# Mutational analysis of a minibinder against a Sphingomonas response regulator

The target was a response regulator from Sphingomonas.

Target sequence: MDDGAGQRGLSESGRILIVEDDYFIAHDLANGFEKAGIRIIGPVPSLSQALAILEQHRIDGAVLDINLDGEKVYEVADALMARGVPVVFVTGYERPSIPSRYDGVPLCLKPIEVSRVIEALGRPE

Starting binder sequence: MKRIKRFYRIILSNMEPNEEEIIDWHIEQGLKKLGLTKEELREILKEVAEELGLDFEEFEKRIEKAQ

Co-folded model of the target and the binder:
Amino acid sequence: MDDGAGQRGLSESGRILIVEDDYFIAHDLANGFEKAGIRIIGPVPSLSQALAILEQHRIDGAVLDINLDGEKVYEVADALMARGVPVVFVTGYERPSIPSRYDGVPLCLKPIEVSRVIEALGRPE
Amino acid sequence: MKRIKRFYRIILSNMEPNEEEIIDWHIEQGLKKLGLTKEELREILKEVAEELGLDFEEFEKRIEKAQ
Repeated sequence: MDDGAGQRGLSESGRILIVEDDYFIAHDLANGFEKAGIRIIGPVPSLSQALAILEQHRIDGAVLDINLDGEKVYEVADALMARGVPVVFVTGYERPSIPSRYDGVPLCLKPIEVSRVIEALGRPE
Repeated sequence: MKRIKRFYRIILSNMEPNEEEIIDWHIEQGLKKLGLTKEELREILKEVAEELGLDFEEFEKRIEKAQ
């Protein structure tokens, strides 16, 4: 199958939304995805901005810092999952207690290993 | 400052049309959290825009509106 872009057979051209309100953590995430050659949207600092982006722009996955400062990350995760957007949770602590409805959502510990996040997002190839 | 320039380059290189508002938070963080002056930020974003072939005038407008 020809993809029109010369059939590279190796990369997903989708963009991954990064939601993180700590500037330096956001920088680390963005840098890690860039080093892996993965396109990103953001980073953005709030769950409301994430929802606004989802409503107006195409995204192909999302990385949510579940330690976001005081926001209800689970409501946003529900909205993303309802729209068919693959979600990965990231945390700076040992595995937190999360609701069982997210048992199918991968959880990655900081410091991030971009290859593990990529695997968790289920990228083909 | 090379780390900061690299970060802005990542942001700008991944933006698509109609996504320019994403830079606003990063401009604000550069000014308020990193202690950059508007002139320092102009210099960084001008260099990045030139490297990427982007129109710097859009980013200048957003820097002027910041704060």

All structures and binding effects described here were computed, and none was measured.

## Trial 1

Binder isoleucine 10 was mutated to lysine, tryptophan 25 to isoleucine and glutamine 29 to phenylalanine. Ile10 had lain against target Ala30, Asn31 and Glu34, Trp25 against Asp21, Tyr23, Ala26 and Pro45, and Gln29 against Tyr23. Predicted binding was weaker, and the starting sequence remained the parent. No reliable pose emerged to show which mutation was responsible.

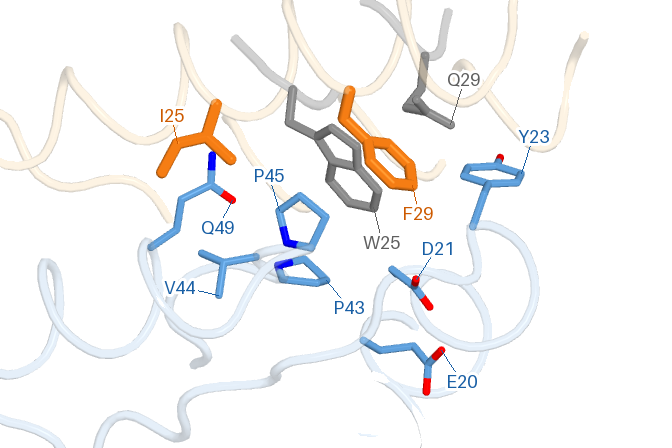
Tryptophan 25 to isoleucine and glutamine 29 to phenylalanine near target Tyr23 and Pro45, with old side chains gray, new ones orange and target residues blue. Dashes in these pictures mark polar contacts in a single prediction; the text goes by what most predictions agree on, which may be fewer bonds.

## Trial 2

Arginine 3 was changed to histidine, glutamate 19 to tyrosine and leucine 34 to phenylalanine. Arg3 had grazed target His27, Glu19 had formed a salt bridge with Arg15 and touched His57, and Leu34 had met Tyr23. Predicted binding was stronger, and this variant became the parent sequence. His3 rested on target His27, Phe34 spanned Tyr23, Phe24 and His27, and Tyr19 had no stable partner. Binder Tyr8 and His26 gained hydrogen bonds to target Tyr23. Better coverage of this aromatic patch probably outweighed the lost salt bridges to Arg15, although no mutation was tested alone.

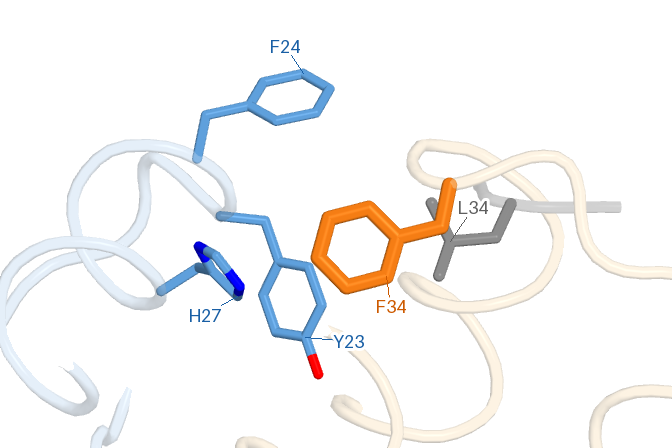
Leucine 34 to phenylalanine beside target Tyr23, Phe24 and His27.

## Trial 3

Histidine 3, which touched target His27, was mutated to phenylalanine, and phenylalanine 7, which contacted Tyr23, Ala26, His27, Ala30 and Pro43, to isoleucine. The pair was predicted to be severely damaging. Phe3 met target Phe24, while Ile7 reached Tyr23, Phe24 and His27. The smaller, branched side chain may have been unable to fill the space over the two alanines.

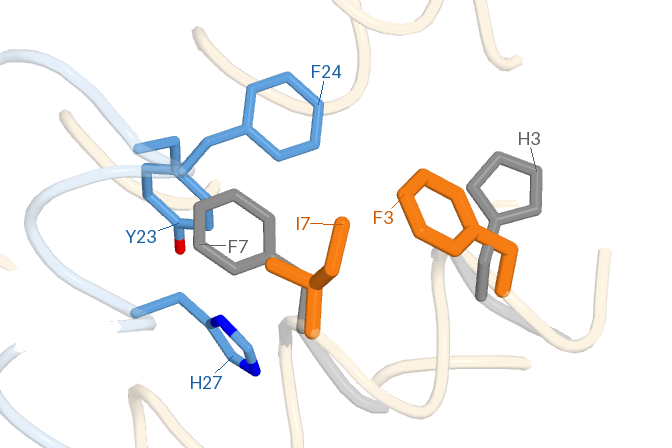
Phenylalanine 7 to isoleucine and histidine 3 to phenylalanine near target Tyr23, Phe24 and His27, with the parent superposed on the new pose.

## Trial 4

Isoleucine 10 was changed to methionine and glutamate 16 to asparagine. The former had contacted target Ala30, Asn31, Glu34 and Ile40, the latter His57. Predicted binding hardly changed, and the parent sequence was kept. Asn16 had no lasting contact, but Met10 retained Ala30, Glu34 and Ile40, suggesting that another hydrophobic side chain could serve here.

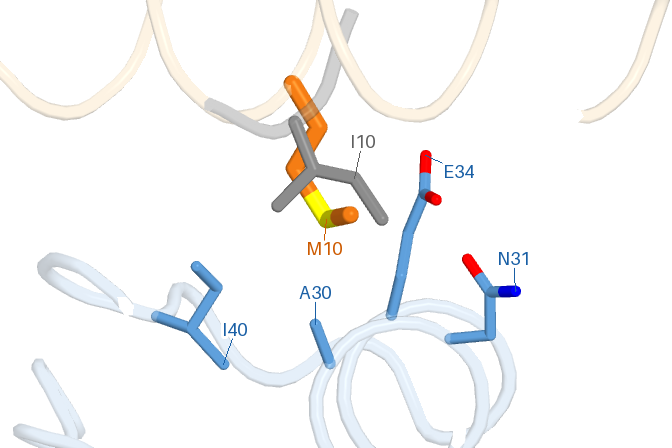
Isoleucine 10 to methionine among target Ala30, Asn31, Glu34 and Ile40.

## Trial 5

Isoleucine 10 was next mutated to aspartate, together with phenylalanine 34 to asparagine. They had covered the target surfaces around Ala30 and Tyr23, respectively. Predicted binding was far weaker, and the binder could not be placed reliably. Small polar groups were presumably poor substitutes at two sites of nonpolar packing.

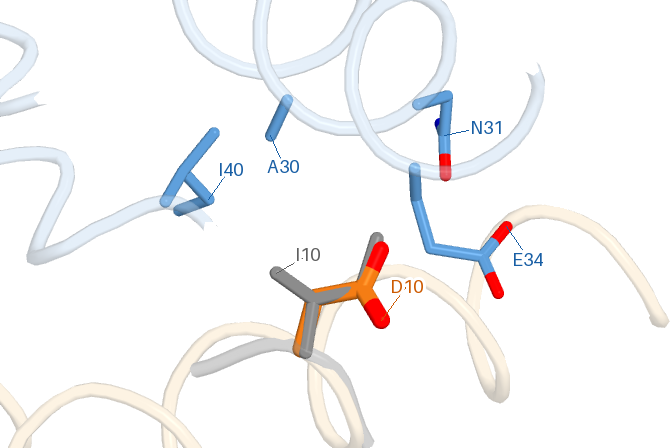
Isoleucine 10 to aspartate near target Ala30, Glu34 and Ile40, with the variant superposed on the parent's pose.

## Trial 6

This trial combined methionine 15 to leucine, isoleucine 22 to threonine and glutamate 57 to lysine. Only Ile22 had a consistent target partner, Val44. The set was predicted to be tolerated but was not carried forward. Thr22 formed a hydrogen bond with target Gln49, perhaps offsetting the lost packing, and the other two positions remained unengaged.

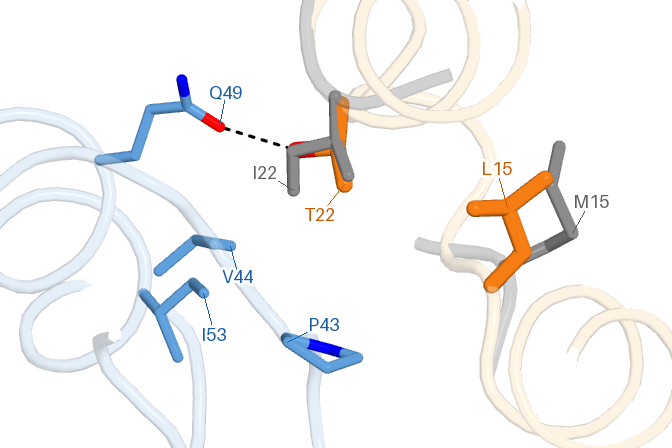
Isoleucine 22 to threonine and methionine 15 to leucine, with target Val44, Gln49 and Ile53.

## Trial 7

Glutamate 21, which skimmed target Gln49, was changed to methionine, and phenylalanine 34, on Tyr23, Phe24 and His27, to tryptophan. The predicted effect was neutral, so the parent sequence stood. Trp34 kept the same partners, and Met21 engaged target Gln49, Ala52, Ile53 and Gln56. Contacts lost by binder His3, Phe7 and Tyr8 may have cancelled these gains.

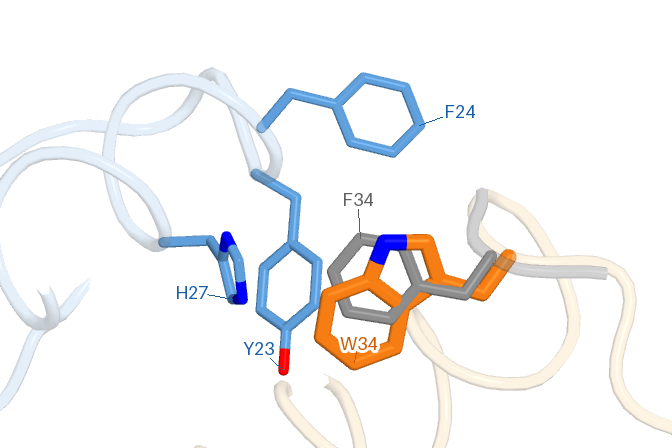
Phenylalanine 34 to tryptophan beside target Tyr23, Phe24 and His27.

## Trial 8

Glutamate 16 was mutated to glutamine and glycine 30 to tryptophan. Glu16 had rested on target His57, while Gly30 had scarcely reached Tyr23. The combination was predicted to be damaging. Trp30 hydrogen-bonded to target Tyr23 and packed against it and His27, but binder Phe7 lost Ala26 and Ala30, and His3 lost His27. The bulky ring may have displaced existing packing.

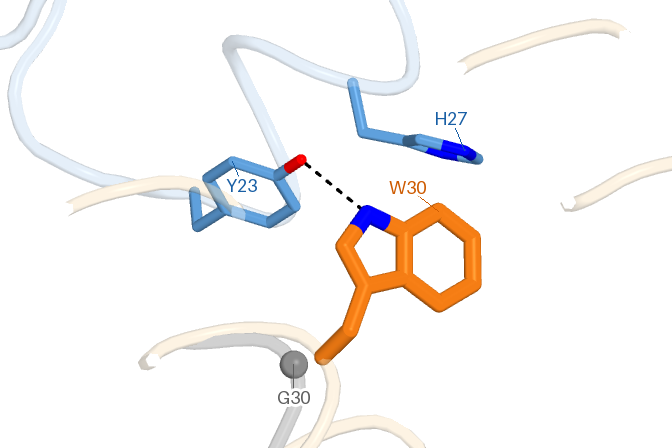
Glycine 30 to tryptophan near target Tyr23 and His27.

## Trial 9

Histidine 3 was returned to arginine, with isoleucine 11 to valine and asparagine 18 to serine. His3 had lain on target His27, Ile11 had brushed Tyr23, Gly42 and Pro43, and Asn18 had hydrogen-bonded to Gln56. Predicted binding matched that of the parent sequence, which was retained. Ser18 preserved the hydrogen bond, while Arg3 and Val11 made only glancing contacts. A new salt bridge from binder Arg6 to target Glu34 possibly compensated.

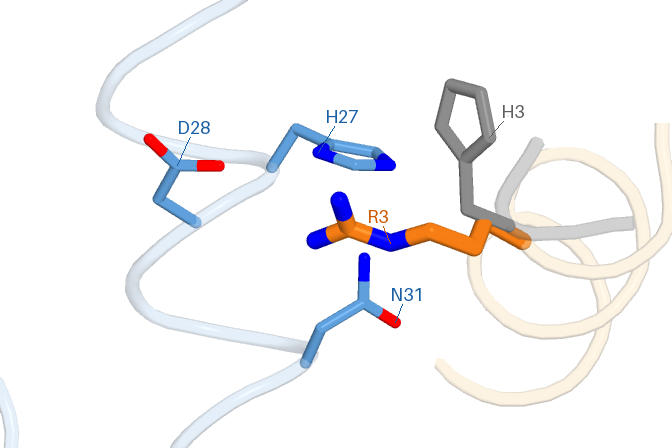
Histidine 3 to arginine near target His27, Asp28 and Asn31.

## Trial 10

Histidine 3 to arginine was then paired with glutamate 16 to proline, replacing residues that touched target His27 and His57, respectively. The pair was predicted to be tolerated and was not adopted. Pro16 kept the His57 contact and the Arg6 salt bridge reappeared, so a charge at binder position 16 seemed dispensable.

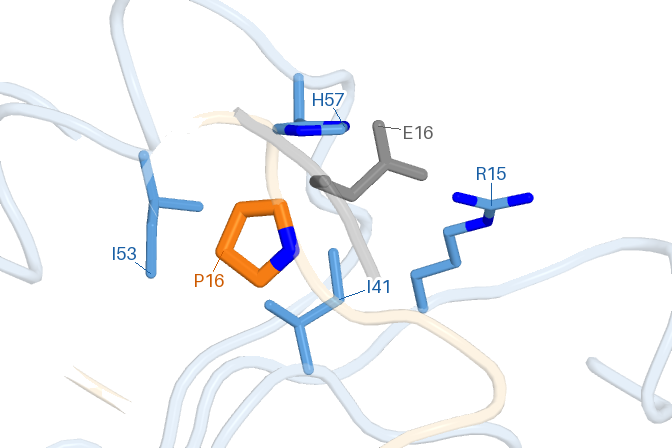
Glutamate 16 to proline, with target Arg15, Ile41, Ile53 and His57.

## Trial 11

Asparagine 18, a loop residue hydrogen-bonded to target Gln56, was changed to glutamine, and phenylalanine 59, which had no regular target contact, to tyrosine. Predicted binding was far stronger, and the variant became the parent sequence. Neither new residue contacted the target consistently, so direct contacts did not explain the gain. However, binder Asn14 moved its hydrogen bond from the backbone of target Ile40 to that of Gly42, Met15 gained Gly42, and Ile22 gained Gln49. Either mutation might have reseated the binder indirectly.

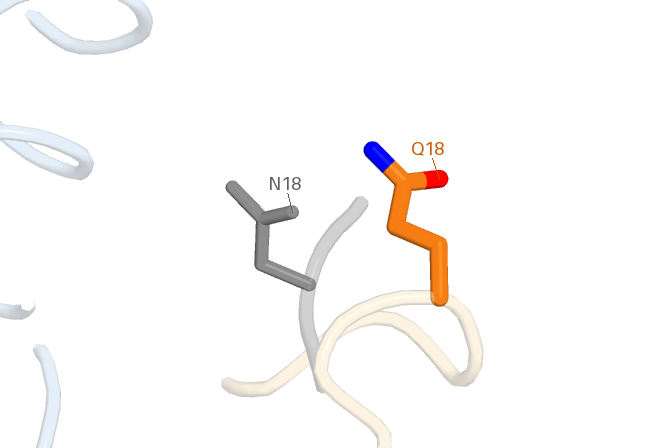
Asparagine 18 to glutamine, with the parent superposed on the new pose and no target residue near enough to draw.

## Trial 12

In the second helix, isoleucine 22 was mutated to methionine, glutamine 29 to tyrosine and lysine 33 to glycine. Ile22 had touched target Val44 and Gln49, Gln29 had met Tyr23, and Lys33 both Tyr23 and Phe24. Predicted binding fell sharply, leaving no dependable pose. Glycine may have removed packing and loosened the helix, but the three effects could not be separated.

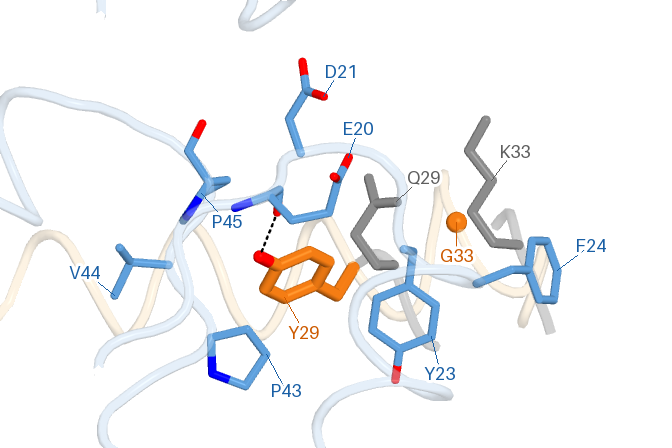
Glutamine 29 to tyrosine and lysine 33 to glycine near target Tyr23 and Phe24.

## Trial 13

Isoleucine 4 was changed to valine and glutamate 21 to asparagine. They had lightly touched target His27 and Gln49, respectively. The mutations were predicted to be highly damaging. Val4 had no stable partner and Asn21 still grazed Gln49, which hardly explained so large an effect. It may have been indirect, since binder His3 lost its packing against target His27, as did Asn14 against Ile40 and Ile41.

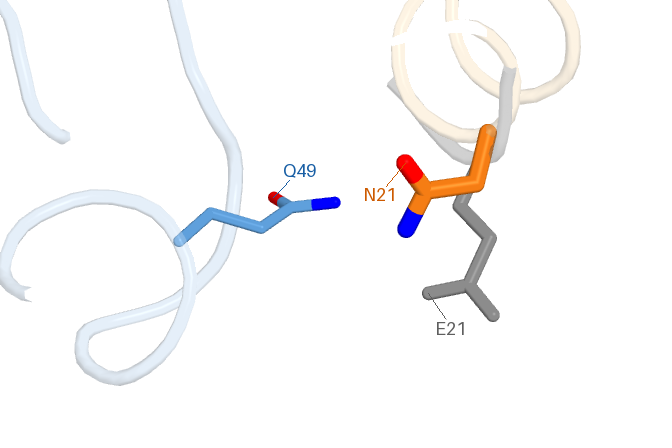
Glutamate 21 to asparagine beside target Gln49.

## Trial 14

Histidine 3 to arginine was combined with tyrosine 19 to aspartate. In this parent, His3 lay on target His27 and made a backbone hydrogen bond to Asn31, while Tyr19 hydrogen-bonded to His57. Predicted binding was weaker. Arg3 kept His27, Asp19 only brushed Gln56, and both hydrogen bonds disappeared. The earlier tolerance of arginine pointed toward Asp19, although the parent sequence had since changed.

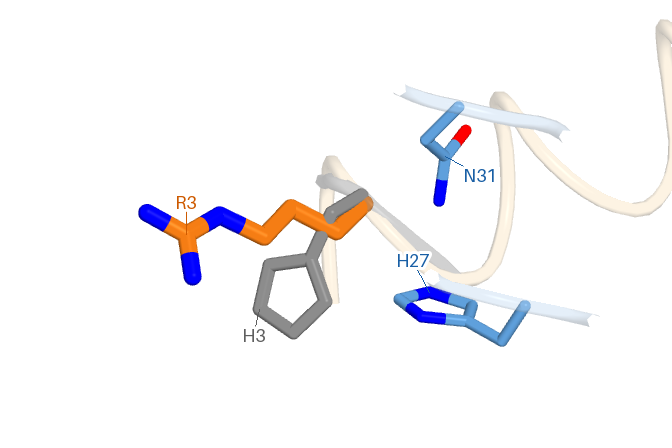
Histidine 3 to arginine beside target His27 and Asn31.

## Trial 15

Methionine 15, on target Gly42, and lysine 33, on Tyr23 and Phe24, were each mutated to tyrosine. Much weaker binding was predicted. Tyr33 kept both partners, whereas Tyr15 lost contact and binder Asn14 no longer packed against target Ile40 and Ile41. Disturbance around the binder loop was thus a plausible cause.

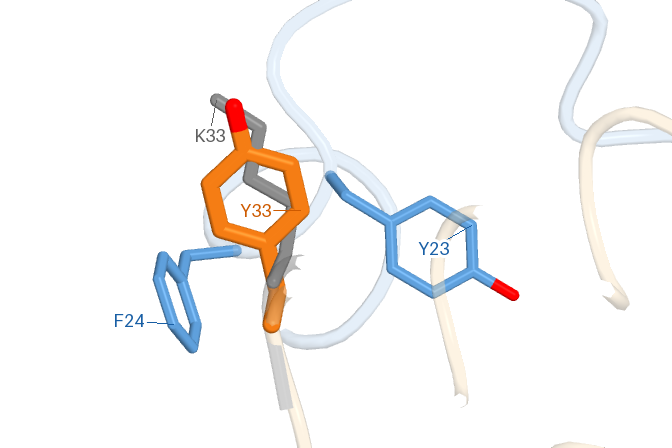
Lysine 33 to tyrosine beside target Tyr23 and Phe24.

## Trial 16

Tryptophan 25 was changed to lysine, glutamine 29 to tyrosine and phenylalanine 34 to tyrosine. All had contacted target Tyr23, with Trp25 also reaching Asp21 and Pro45, and Phe34 reaching Phe24 and His27. The set was predicted to be severely damaging and gave no trustworthy pose. Losing the broad tryptophan ring probably contributed, although both tyrosine mutations also occurred in other damaging sets.

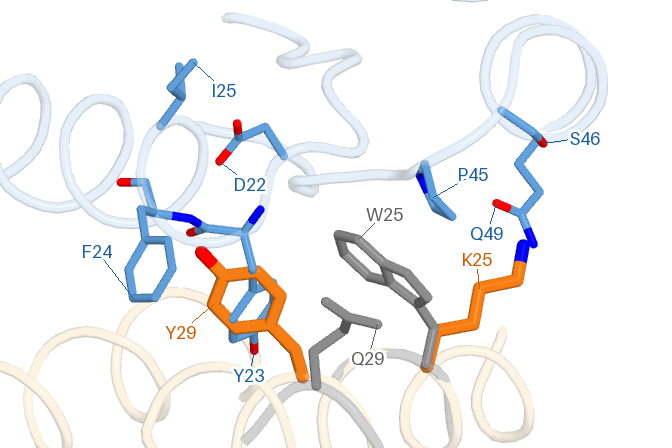
Tryptophan 25 to lysine and glutamine 29 to tyrosine near target Tyr23 and Pro45, with the variant superposed on the parent's pose.

## Trial 17

Histidine 3 was mutated to tyrosine, isoleucine 22 to methionine and phenylalanine 34 to tyrosine. His3 had engaged target His27 and Asn31, Ile22 had touched Val44 and Gln49, and Phe34 had covered the aromatic patch. Predicted binding was much weaker. Tyr3 only grazed His27, Met22 kept just Val44, and Tyr34 exchanged packing against His27 for a hydrogen bond. Poorer packing around that target histidine may have mattered.

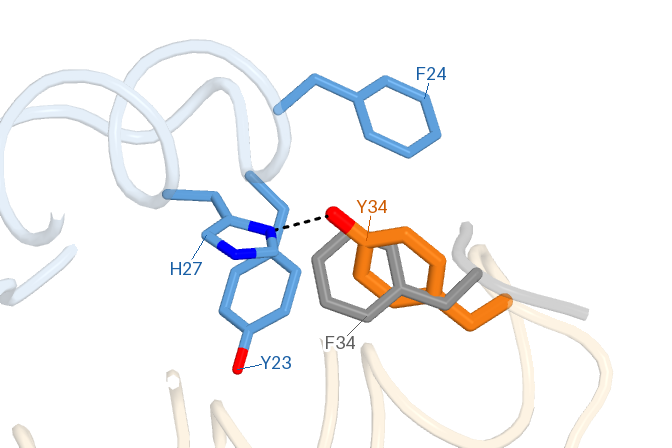
Phenylalanine 34 to tyrosine beside target Tyr23, Phe24 and His27.

## Trial 18

Phenylalanine 7 was changed to leucine and asparagine 14 to threonine. Phe7 had sat among target Tyr23, Ala26, His27, Ala30 and Pro43, and Asn14 along Ile40 to Gly42. A large loss of binding was predicted. Leu7 missed both alanines, and Thr14 kept only Ile41, without the hydrogen bond to Gly42. Both replacements appeared too short for their sites.

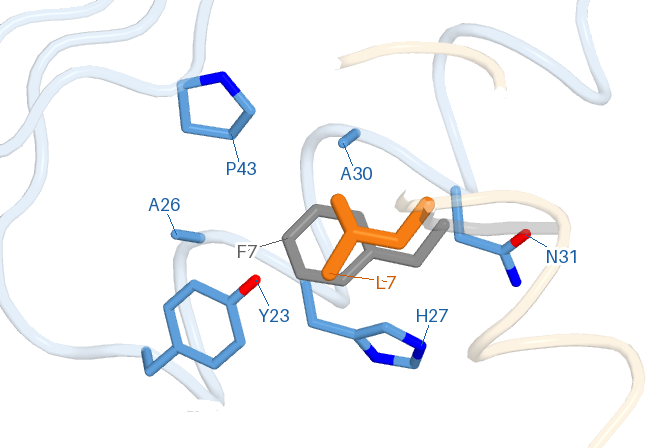
Phenylalanine 7 to leucine among target Tyr23, Ala26, His27, Ala30 and Pro43.

## Trial 19

Phenylalanine 7 was mutated to tyrosine, glutamate 16 to tryptophan and histidine 26 to aspartate. Phe7 had covered target Ala26 and Ala30, Glu16 had skimmed His57, and His26 had packed against and hydrogen-bonded to Tyr23 and Pro43. Predicted binding was far weaker, with no reliable complex. Burying a hydroxyl or a negative charge in this closely packed region was a possible cause.

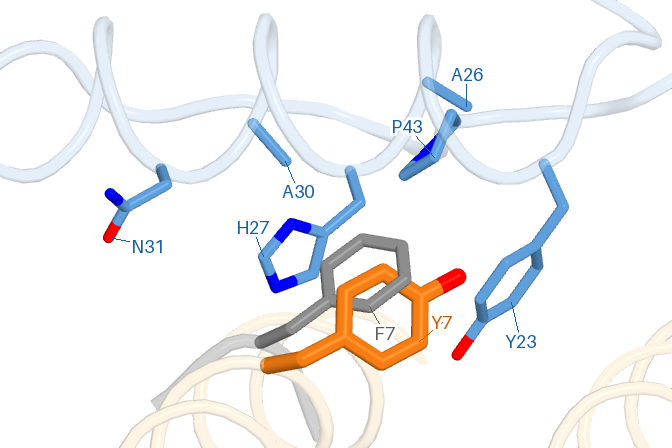
Phenylalanine 7 to tyrosine among target Tyr23, Ala26, His27, Ala30 and Pro43.

## The final design and the target's preferences

The best design came from trial 11 and was predicted to bind far more strongly than the starting sequence. It carried His3, Tyr19 and Phe34 from trial 2, together with Gln18 and Tyr59.

Final binder sequence: MKHIKRFYRIILSNMEPQYEEIIDWHIEQGLKKFGLTKEELREILKEVAEELGLDFEEYEKRIEKAQ

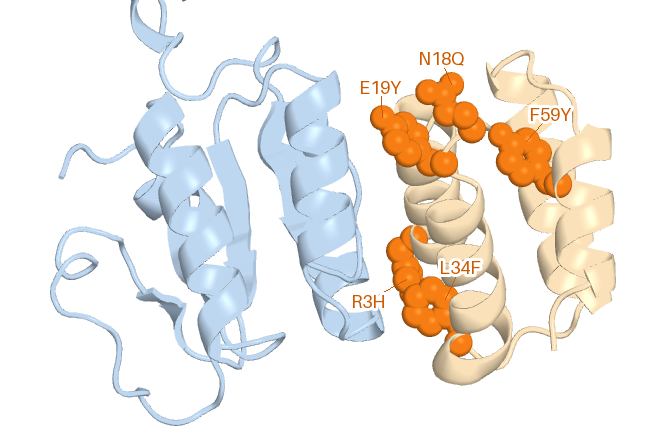
The final complex, with the target pale blue, the binder pale orange and side chains that differ from the start as orange spheres.

The predictions favored a binder that surrounded target Tyr23 with Phe7, Tyr8, Trp25, His26, Gln29 and Lys33, and extended over Phe24 and His27 with phenylalanine or tryptophan at position 34. They also favored isoleucine or methionine at binder position 10, and hydrogen bonds from Asn14 and His26 to the target backbone at Gly42 and Pro43. Gln18 and Tyr59 were advantageous as a pair, for reasons that remained unclear, while position 16 accepted asparagine or proline.

Every variant that replaced Phe7, Trp25, Gln29 or Lys33 had weaker predicted binding, as did those with a charge at position 10, tryptophan at 30, or asparagine or tyrosine at 34. Because mutations were always made in combination, these were inferences about what to avoid. Overall, the predictions favored preserving the aromatic packing over adding contacts at its expense.